Q: The target is a Mut7-C RNAse domain-containing protein from an unclassified Hydrogenophaga, possibly just one domain of it.

Target sequence: MNATPESTAPTEPSPLCEPCQGIQRNWRGAPGHPELQQGKHRKELRGEVQVTITGYFCDRCGAHWHYTNDKTNQRAGWSLAPK

Starting nanobody, numbered sequentially along the chain: DVQLQASGGGSVQAGGSLRLSCVASQNIDDFASMGWYRQVPGSQRERVALIDSRGATYAGSVEGRFTISRDNAKNSIYLQMNNLKPEDSAVYYCRAIGFDSYWGQGTQVTVSS

A model of the two together, with the target as the first chain:
């Protein structure tokens, strides 16, 4: 299966700050940046795999990120939270 | 849904004090952190103070003059603002950070010289 970015179809100019623009989306293990404030996590059962999703919030631009820790899915990792 | 109600703003002369309050609609232990931000027209909001399980942190411009605190029984955080300066004039917002982030309505603080 080819990796396909999820939630990374920005059809509009993003108000994201430069550090947020540099986050590699949908790739497990990609780093965030230092000005993200870590929020709470939730656990979800996806099929038979439990994944952890943590909210993060940028102090510069206000972007709301999710980090999905899914050890069975290389295309997990960072995505912008749905509105 | 989480609602935050901020209050306690007003007008004061330089050197004076004000105490802001923020009441959450749910148990504040459920958040990772809460804090106060402020904004002047034409600028981005700036973080003034943050409180989490490890304690409080402050912007350098307010350190020593402002104190954030929490009262879990009242689902509230507070900002005690002492020795106020005209540059502290802004709309102050409380924020709660959980899985999502929530903002209160602003409360105006005006410090006259």
């Amino acid at each position: 299966m080819n990796a396909t970015p999820e939630s990374t179809a920005p059809t509009e100019p993003s108000p994201l700050c430069e550090p947020c623009q540099g986050i590699q989306r949908n790739w497990r293990g990609a780093p965030g940046h230092p000005e993200l404030q870590q929020g709470k996590h939730r656990k979800e059962l996806r099929g038979e795999v439990q994944v952890t999703i943590t909210g993060y919030f940028c102090d510069r631009c206000g972007a709301h990120w999710h980090y999905t820790n899914d050890k069975t899915n290389q295309r997990a990792g960072w995505s912008l939270a749905p509105k | 849904d989480v609602q935050l109600q901020a209050s306690g703003g007003g007008s004061v002369q330089a050197g004076g004090s004000l105490r802001l309050s923020c009441v959450a609609s749910q148990n504040i232990d459920d958040f990772a952190s809460m804090g106060w931000y402020r904004q002047v027209p034409g600028s981005q909001r700036e973080r003034v103070a943050l409180i989490d399980s490890r304690g409080a942190t402050y912007a350098g411009s307010v350190e020593g003059r402002f104190t954030i605190s929490r009262d879990n029984a009242k689902n509230s955080i507070y900002l005690q603002m002492n020795n106020l300066k005209p540059e502290d004039s802004a709309v102050y917002y409380c924020r709660a950070i959980g899985f999502d982030s929530y903002w209160g309505q602003g409360t105006q603080v005006t410090v006259s010289s």

A: All structures and binding changes here are computed predictions, not lab measurements.

Q: The first step pairs Gly98Ala with Ser101Pro in the binder's CDR3 loop. Gly98 makes a backbone-to-backbone hydrogen bond with target Lys40, and Ser101 rests on target Phe57. Do the swaps weaken or strengthen predicted binding?

A: Neither; it's about steady. The pose shifts, Ala98 keeps the backbone bond, and Pro101 reaches target His64 as well as Phe57. Binder Phe99 adds target Gly55, while binder Arg45 and Trp103 meet target Pro10. The extra contacts bring no clear gain, so the starting design remains the parent sequence.

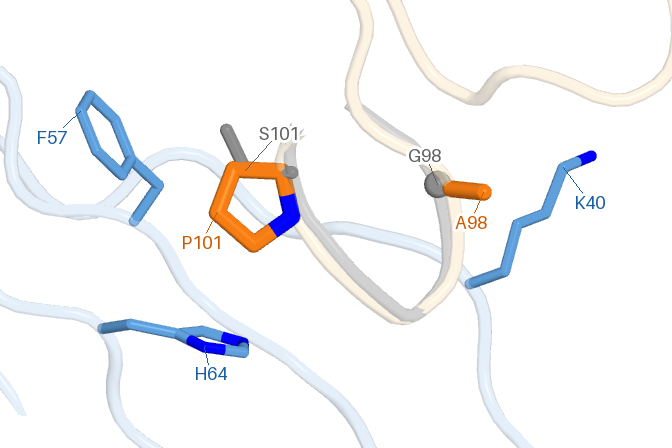
Gly98Ala and Ser101Pro by target Lys40, Phe57 and His64, with the old binder laid onto the new pose, old side chains gray, new ones orange and target residues blue. In every panel, a dashed line is a polar contact in that particular model; only those that persist from model to model count as bonds in the text.

Q: Next, Ser101Pro comes with Asp52Lys in CDR2, where the aspartate has no steady target contact. Does this make the nanobody a better binder?

A: Yes, it's predicted to, and both swaps enter the parent sequence. Lys52 grazes target Gln37, Pro101 lies against target Phe57 and His64, and binder Phe99 again gains target Gly55. Proline may stiffen the loop, and lysine may suit a surface that includes target Asp59, but neither swap is tested alone.

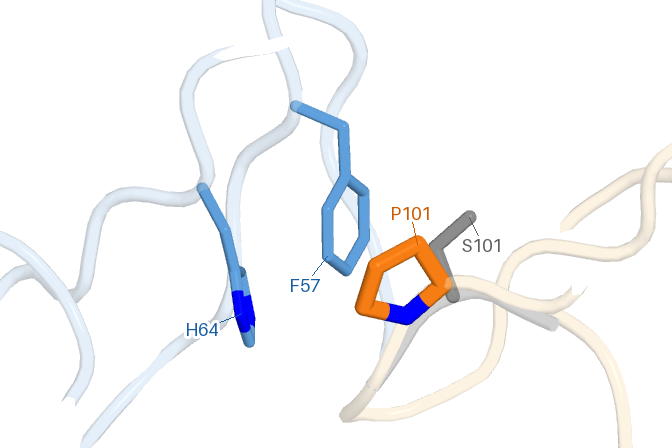
Ser101Pro beside target Phe57 and His64.

Q: Binder Phe31, in CDR1, only brushes target Lys40. Phe99, in CDR3, nestles among target His41, Arg42, Ile53, Thr54, Gly55 and His66, with a backbone hydrogen bond to His64. Would I regret ordering Phe31Trp with Phe99Trp?

A: Probably; predicted binding gets far worse, and no reliable pose emerges. Tryptophan may be too bulky for the niche around position 99, though the swap at 31 could contribute.

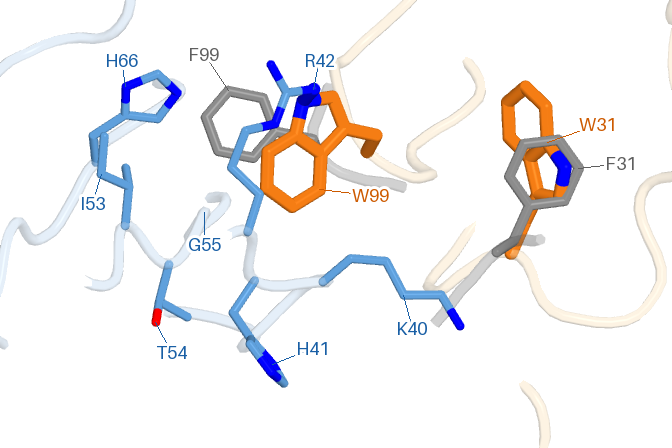
Phe99Trp and Phe31Trp, with target Lys40, His41, Arg42, Ile53 and His66.

Q: Does Gly98Pro, at the residue whose backbone pairs with target Lys40, weaken or strengthen binding?

A: It weakens it greatly in the prediction, leaving no trustworthy pose. Proline lacks a backbone NH and restricts how the chain bends, so it probably disrupts the pairing with the target's strand.

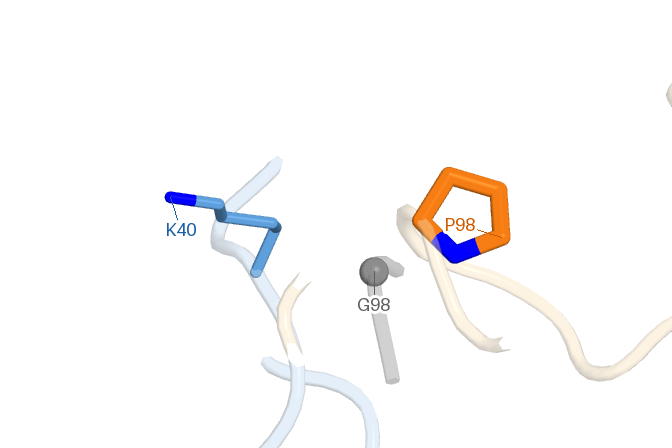
Gly98Pro next to target Lys40.

Q: Does Phe99Ile alone, replacing the ring that sits between target His41, Arg42, Ile53 and their neighbours, make a better binder?

A: No, a far worse one by prediction, with no dependable placement on the target. Isoleucine is hydrophobic too, so the site seems to need the size and flat shape of phenylalanine.

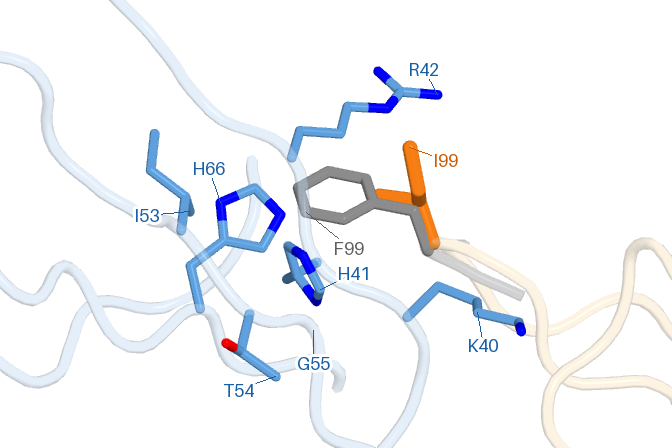
Phe99Ile laid onto the earlier design's pose, among target His41, Arg42, Ile53 and His66.

Q: Arg95, at the base of CDR3, leans on target Phe57. Is Arg95Tyr something I'd regret ordering?

A: No, it improves predicted binding and joins the parent sequence. Tyr95 also sits against Phe57. Binder Ile97 picks up target Gly39, while Phe99 loses its backbone bond to target His64. An uncharged aromatic ring is plausibly a better partner for Phe57 than a flexible, charged chain.

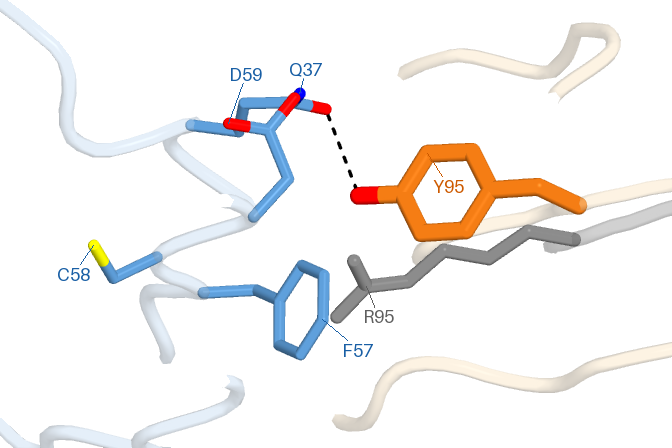
Arg95Tyr with target Gln37, Phe57, Cys58 and Asp59.

Q: Asp30, in CDR1, has only a glancing contact with target Lys40. Does Asp30Thr weaken or strengthen binding?

A: Neither; the prediction holds about steady, and the swap isn't kept. Threonine skims Lys40 just as lightly, which suggests the negative charge contributes little here.

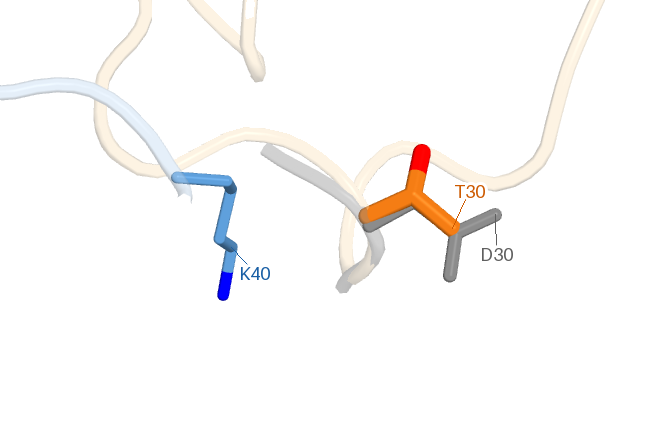
Asp30Thr near target Lys40.

Q: Ala32, in CDR1, lies against target Gly39 and Lys40, and Leu50, in CDR2, just reaches target Gln37. Do Ala32Val and Leu50Met make a better binder?

A: No, a much worse one is predicted. Both new residues keep the same partners, and binder Asp30 even gains a backbone hydrogen bond to Lys40, so the contacts don't explain the drop. Valine might crowd the target's strand, but methionine could equally be responsible.

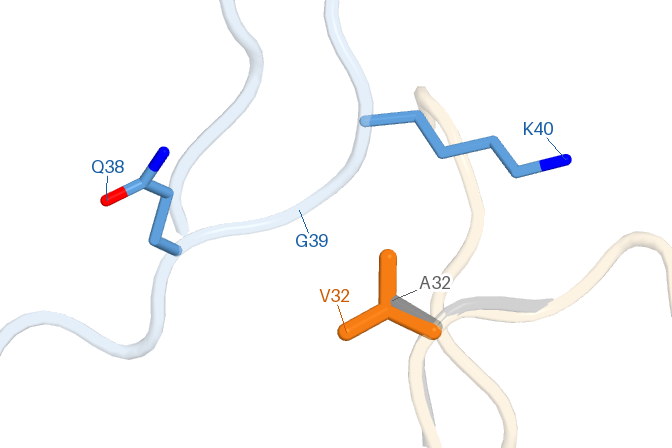
Ala32Val by target Gln38, Gly39 and Lys40, with the old binder laid onto the new pose.

Q: In CDR3, Ile97 touches target Gly39, Tyr56 and Phe57, and Pro101 touches target Phe57 and His64. Would I regret Ile97Leu with Pro101Glu?

A: Not really; predicted binding is essentially unchanged, and the parent sequence stays. Leu97 trades Tyr56 for target Gln37, while Glu101 keeps both partners and adds a hydrogen bond to His64. Either both swaps are tolerated or their effects cancel.

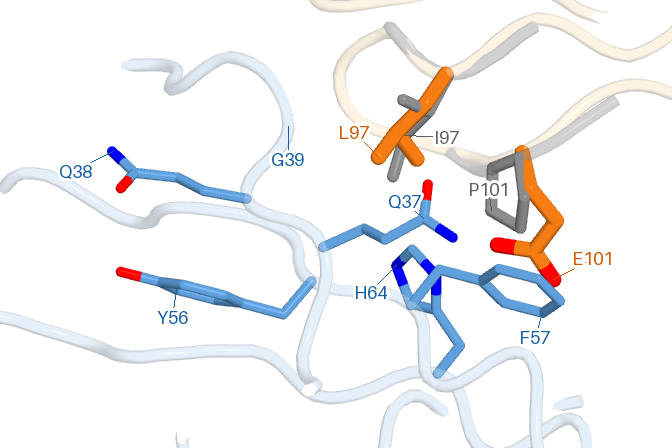
Ile97Leu and Pro101Glu with target Gln37, Gly39, Tyr56, Phe57 and His64.

Q: Tyr95 rests on target Phe57, and Asp100, also in CDR3, grazes target His66. Do Tyr95Arg and Asp100Glu weaken or strengthen binding?

A: They weaken it in the model. Arg95 still meets Phe57, and Glu100 settles against target His64. Binder Phe99 regains its bond to His64, and Ile97 exchanges target Gly39 for Gln37. Undoing the earlier gain from tyrosine is the likely cause, though glutamate's share is unknown.

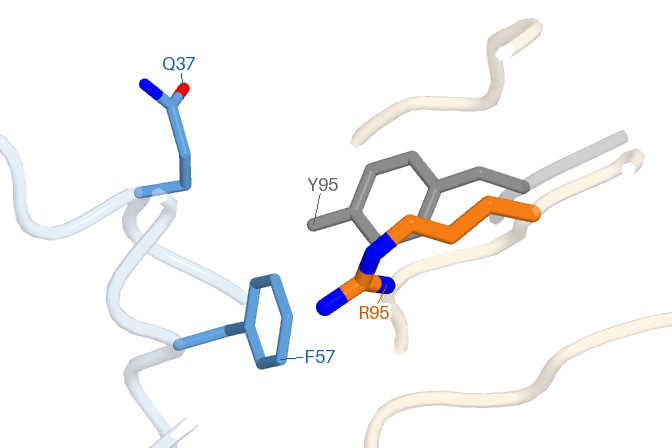
Tyr95Arg beside target Gln37 and Phe57.

Q: What about Ala32Ser, against target Gly39 and Lys40, together with Pro101Glu, against target Phe57 and His64? Is that a better binder?

A: No, it's predicted to be far worse. Both positions keep their contacts and add hydrogen bonds, Ser32 to the backbone of target Gln38 and Glu101 to His64. Since Pro101Glu was tolerated alongside Ile97Leu, suspicion falls on serine. Burying a hydroxyl in a tight spot may cost more than its bond repays.

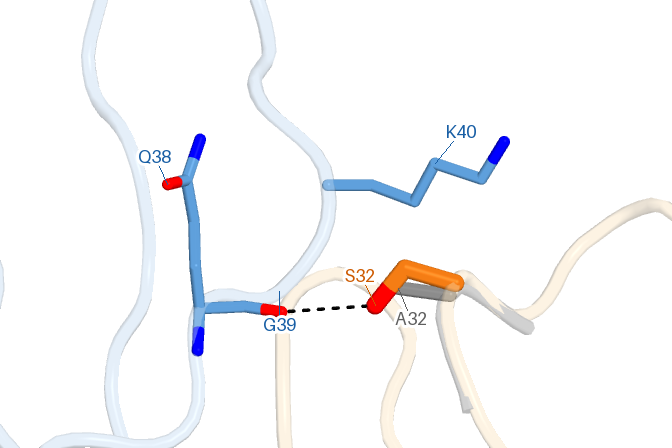
Ala32Ser with target Gln38, Gly39 and Lys40.

Q: Ile97 lies on target Gly39, Tyr56 and Phe57, and Asp100 is at the fringe of target His66. Would I regret ordering Ile97Leu with Asp100Arg?

A: No, the pair improves predicted binding, and both go into the parent sequence. Leu97 covers target Gln37, Gly39 and Phe57, Arg100 brushes target His64, and binder Phe99 recovers its backbone bond to His64. Leucine's fit or the charge reversal may help, but this step can't separate them.

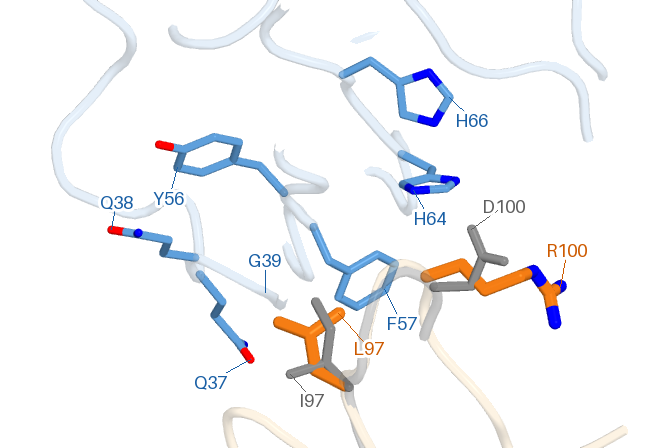
Ile97Leu and Asp100Arg with target Gln37, Gly39, Phe57, His64 and His66.

Q: Phe31 skims target Lys40, while Phe99 fills its niche by target His41, Arg42 and Ile53. Do Phe31Ser and Phe99Asp weaken or strengthen binding?

A: They weaken predicted binding sharply, and no credible pose remains. A short, charged aspartate probably can't replace the ring's broad packing. That fits the result with isoleucine, although Ser31 may add to the loss.

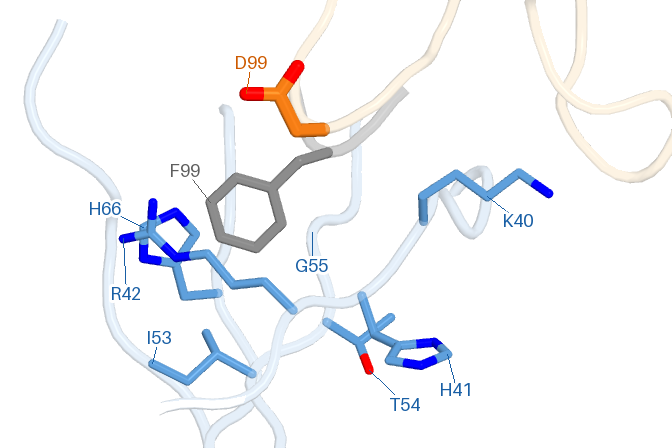
Phe99Asp laid onto the earlier design's pose, among target His41, Arg42, Ile53 and His66.

Q: Leu50 makes only slight contact with target Gln37. Does Leu50Tyr make a better binder?

A: No, the prediction is far worse. Tyr50 hardly touches Gln37 either, but the binder's framework residue Tyr37 loses its hydrogen bond to Gln37 and its packing on target Asp59. Binder Ala32 also comes away from target Lys40. Leucine seems to support neighbouring contacts in a way the larger ring can't.

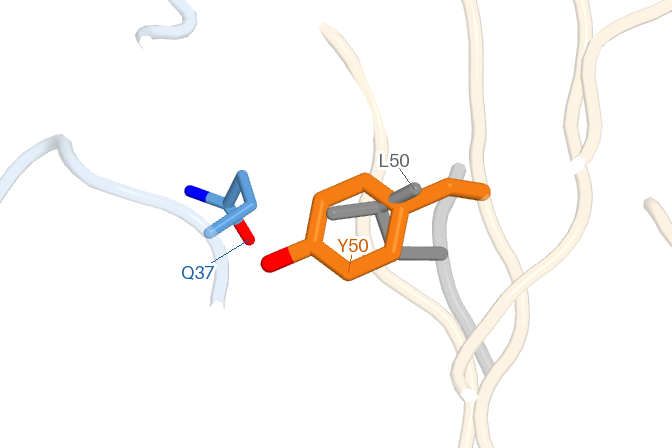
Leu50Tyr near target Gln37.

Q: Asp30 brushes target Lys40, and Ala32 sits against target Gly39 and Lys40. Is Asp30Gln with Ala32Leu something I'd regret?

A: Probably; computed binding gets much worse. Both positions keep their partners, and binder Gln44 gains a hydrogen bond to the backbone of target Arg60, so the contacts offer no explanation. Position 30 tolerated threonine, whereas every variant replacing Ala32 has dropped steeply, which points tentatively to a lack of room at 32.

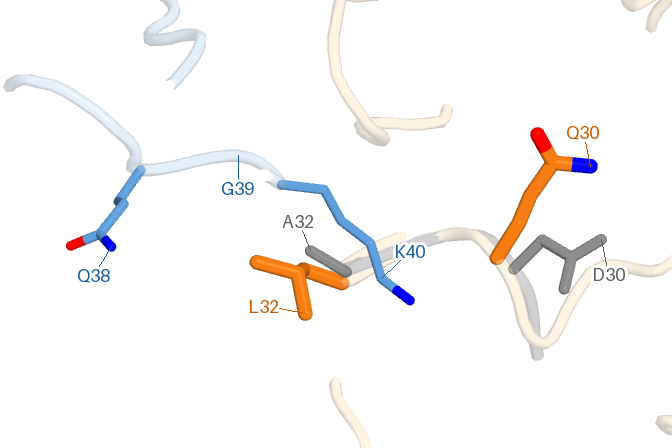
Ala32Leu and Asp30Gln by target Gln38, Gly39 and Lys40, with the old binder laid onto the new pose.

Q: Do Asp30Glu and Leu50Glu, at residues that lightly touch target Lys40 and Gln37 respectively, weaken or strengthen binding?

A: They weaken it greatly, by prediction. Both light contacts persist, but binder Tyr37 and Tyr95 lose their hydrogen bonds to Gln37, and Tyr37 stops packing on target Asp59. The resemblance to Leu50Tyr suggests that losing leucine unsettles this cluster, though Glu30 isn't tested separately.

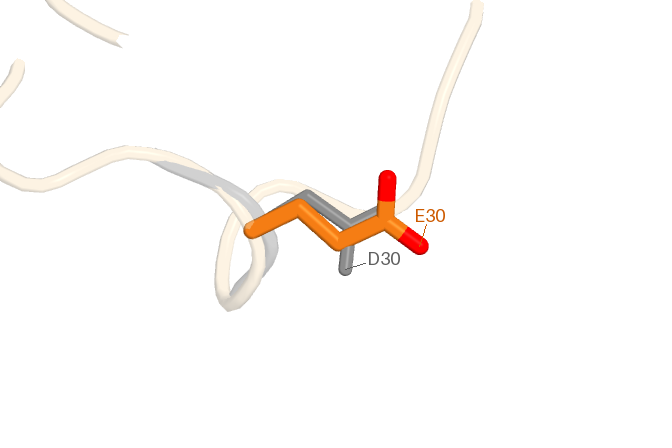
Asp30Glu, with the old binder laid onto the new pose and no target residue close enough to draw.

Q: Does Gly98Lys, at the backbone link to target Lys40, make a better binder?

A: No, a far worse one is expected, with no convincing pose. Alanine was tolerated here alongside Ser101Pro, so a methyl group seems to fit. A long, positive side chain may crowd the strand or be repelled by target Lys40 and Arg42.

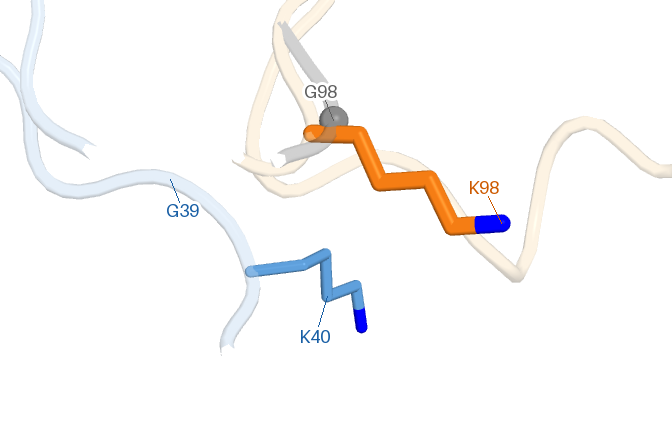
Gly98Lys laid onto the earlier design's pose, beside target Gly39 and Lys40.

Q: Asp29, in CDR1, scarcely reaches target Lys40. Would I regret ordering Asp29Ser?

A: Not really; predicted binding is about the same, and the swap isn't kept. Serine's contact is equally faint, as one might expect at the interface's edge.

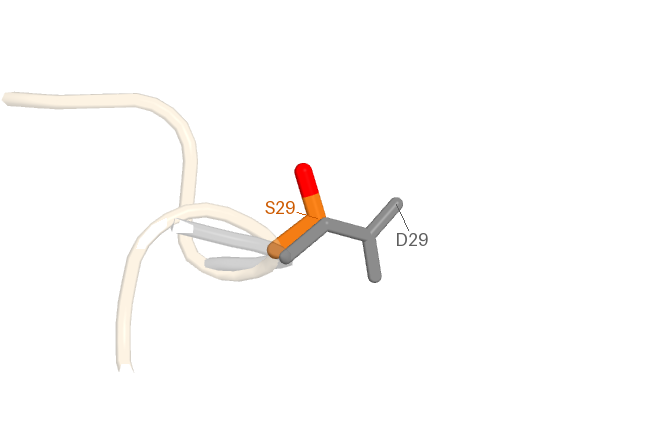
Asp29Ser, with no target residue close enough to draw.

Q: Which design comes out best overall?

A: The one carrying Asp52Lys, Arg95Tyr, Ile97Leu, Asp100Arg and Ser101Pro. It's predicted to bind far better than the start, with a confidently modelled interface.

Final sequence: DVQLQASGGGSVQAGGSLRLSCVASQNIDDFASMGWYRQVPGSQRERVALIKSRGATYAGSVEGRFTISRDNAKNSIYLQMNNLKPEDSAVYYCYALGFRPYWGQGTQVTVSS

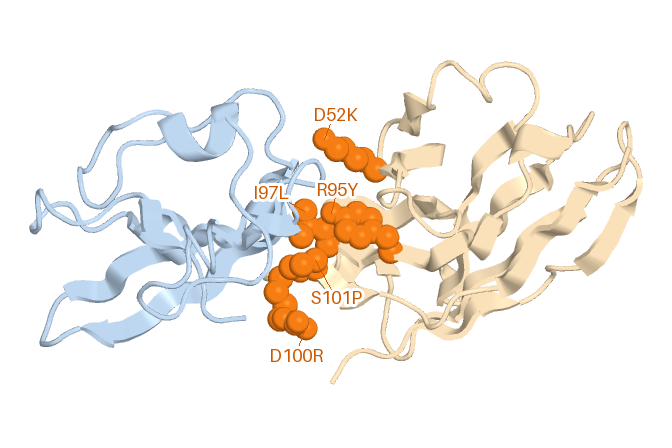
The whole final complex, with the target pale blue, the binder pale orange and side chains that differ from the start as orange spheres.

Q: What does this target want from a binder?

A: The predictions favor a CDR3 that lies closely along the target's strands. Binder Gly98 pairs with the backbone of target Lys40, and Phe99 fills the niche formed by target His41, Arg42, Ile53, Thr54, Gly55 and His66. Target Phe57 is best served by ring-shaped and hydrophobic neighbours: binder Tyr95, Leu97, Pro101 and Trp103. On the polar side, binder Tyr37 and Tyr95 hydrogen-bond to target Gln37, while target Asp59 takes a hydrogen bond from Tyr37 and a salt bridge from binder Arg47.

In the binder, the predictions also favor a small, nonpolar alanine at 32 and leucine at 50. Lys52 and Arg100 belong to improving pairs, though their own contributions are unresolved, and positions 29 and 30 each tolerate a small polar replacement. The swaps to avoid are proline or lysine at 98 and those that remove Phe99, Ala32 or Leu50, with the evidence at 32 coming only from paired swaps. An added hydrogen bond is no guarantee of better predicted binding here; close fit appears to matter more.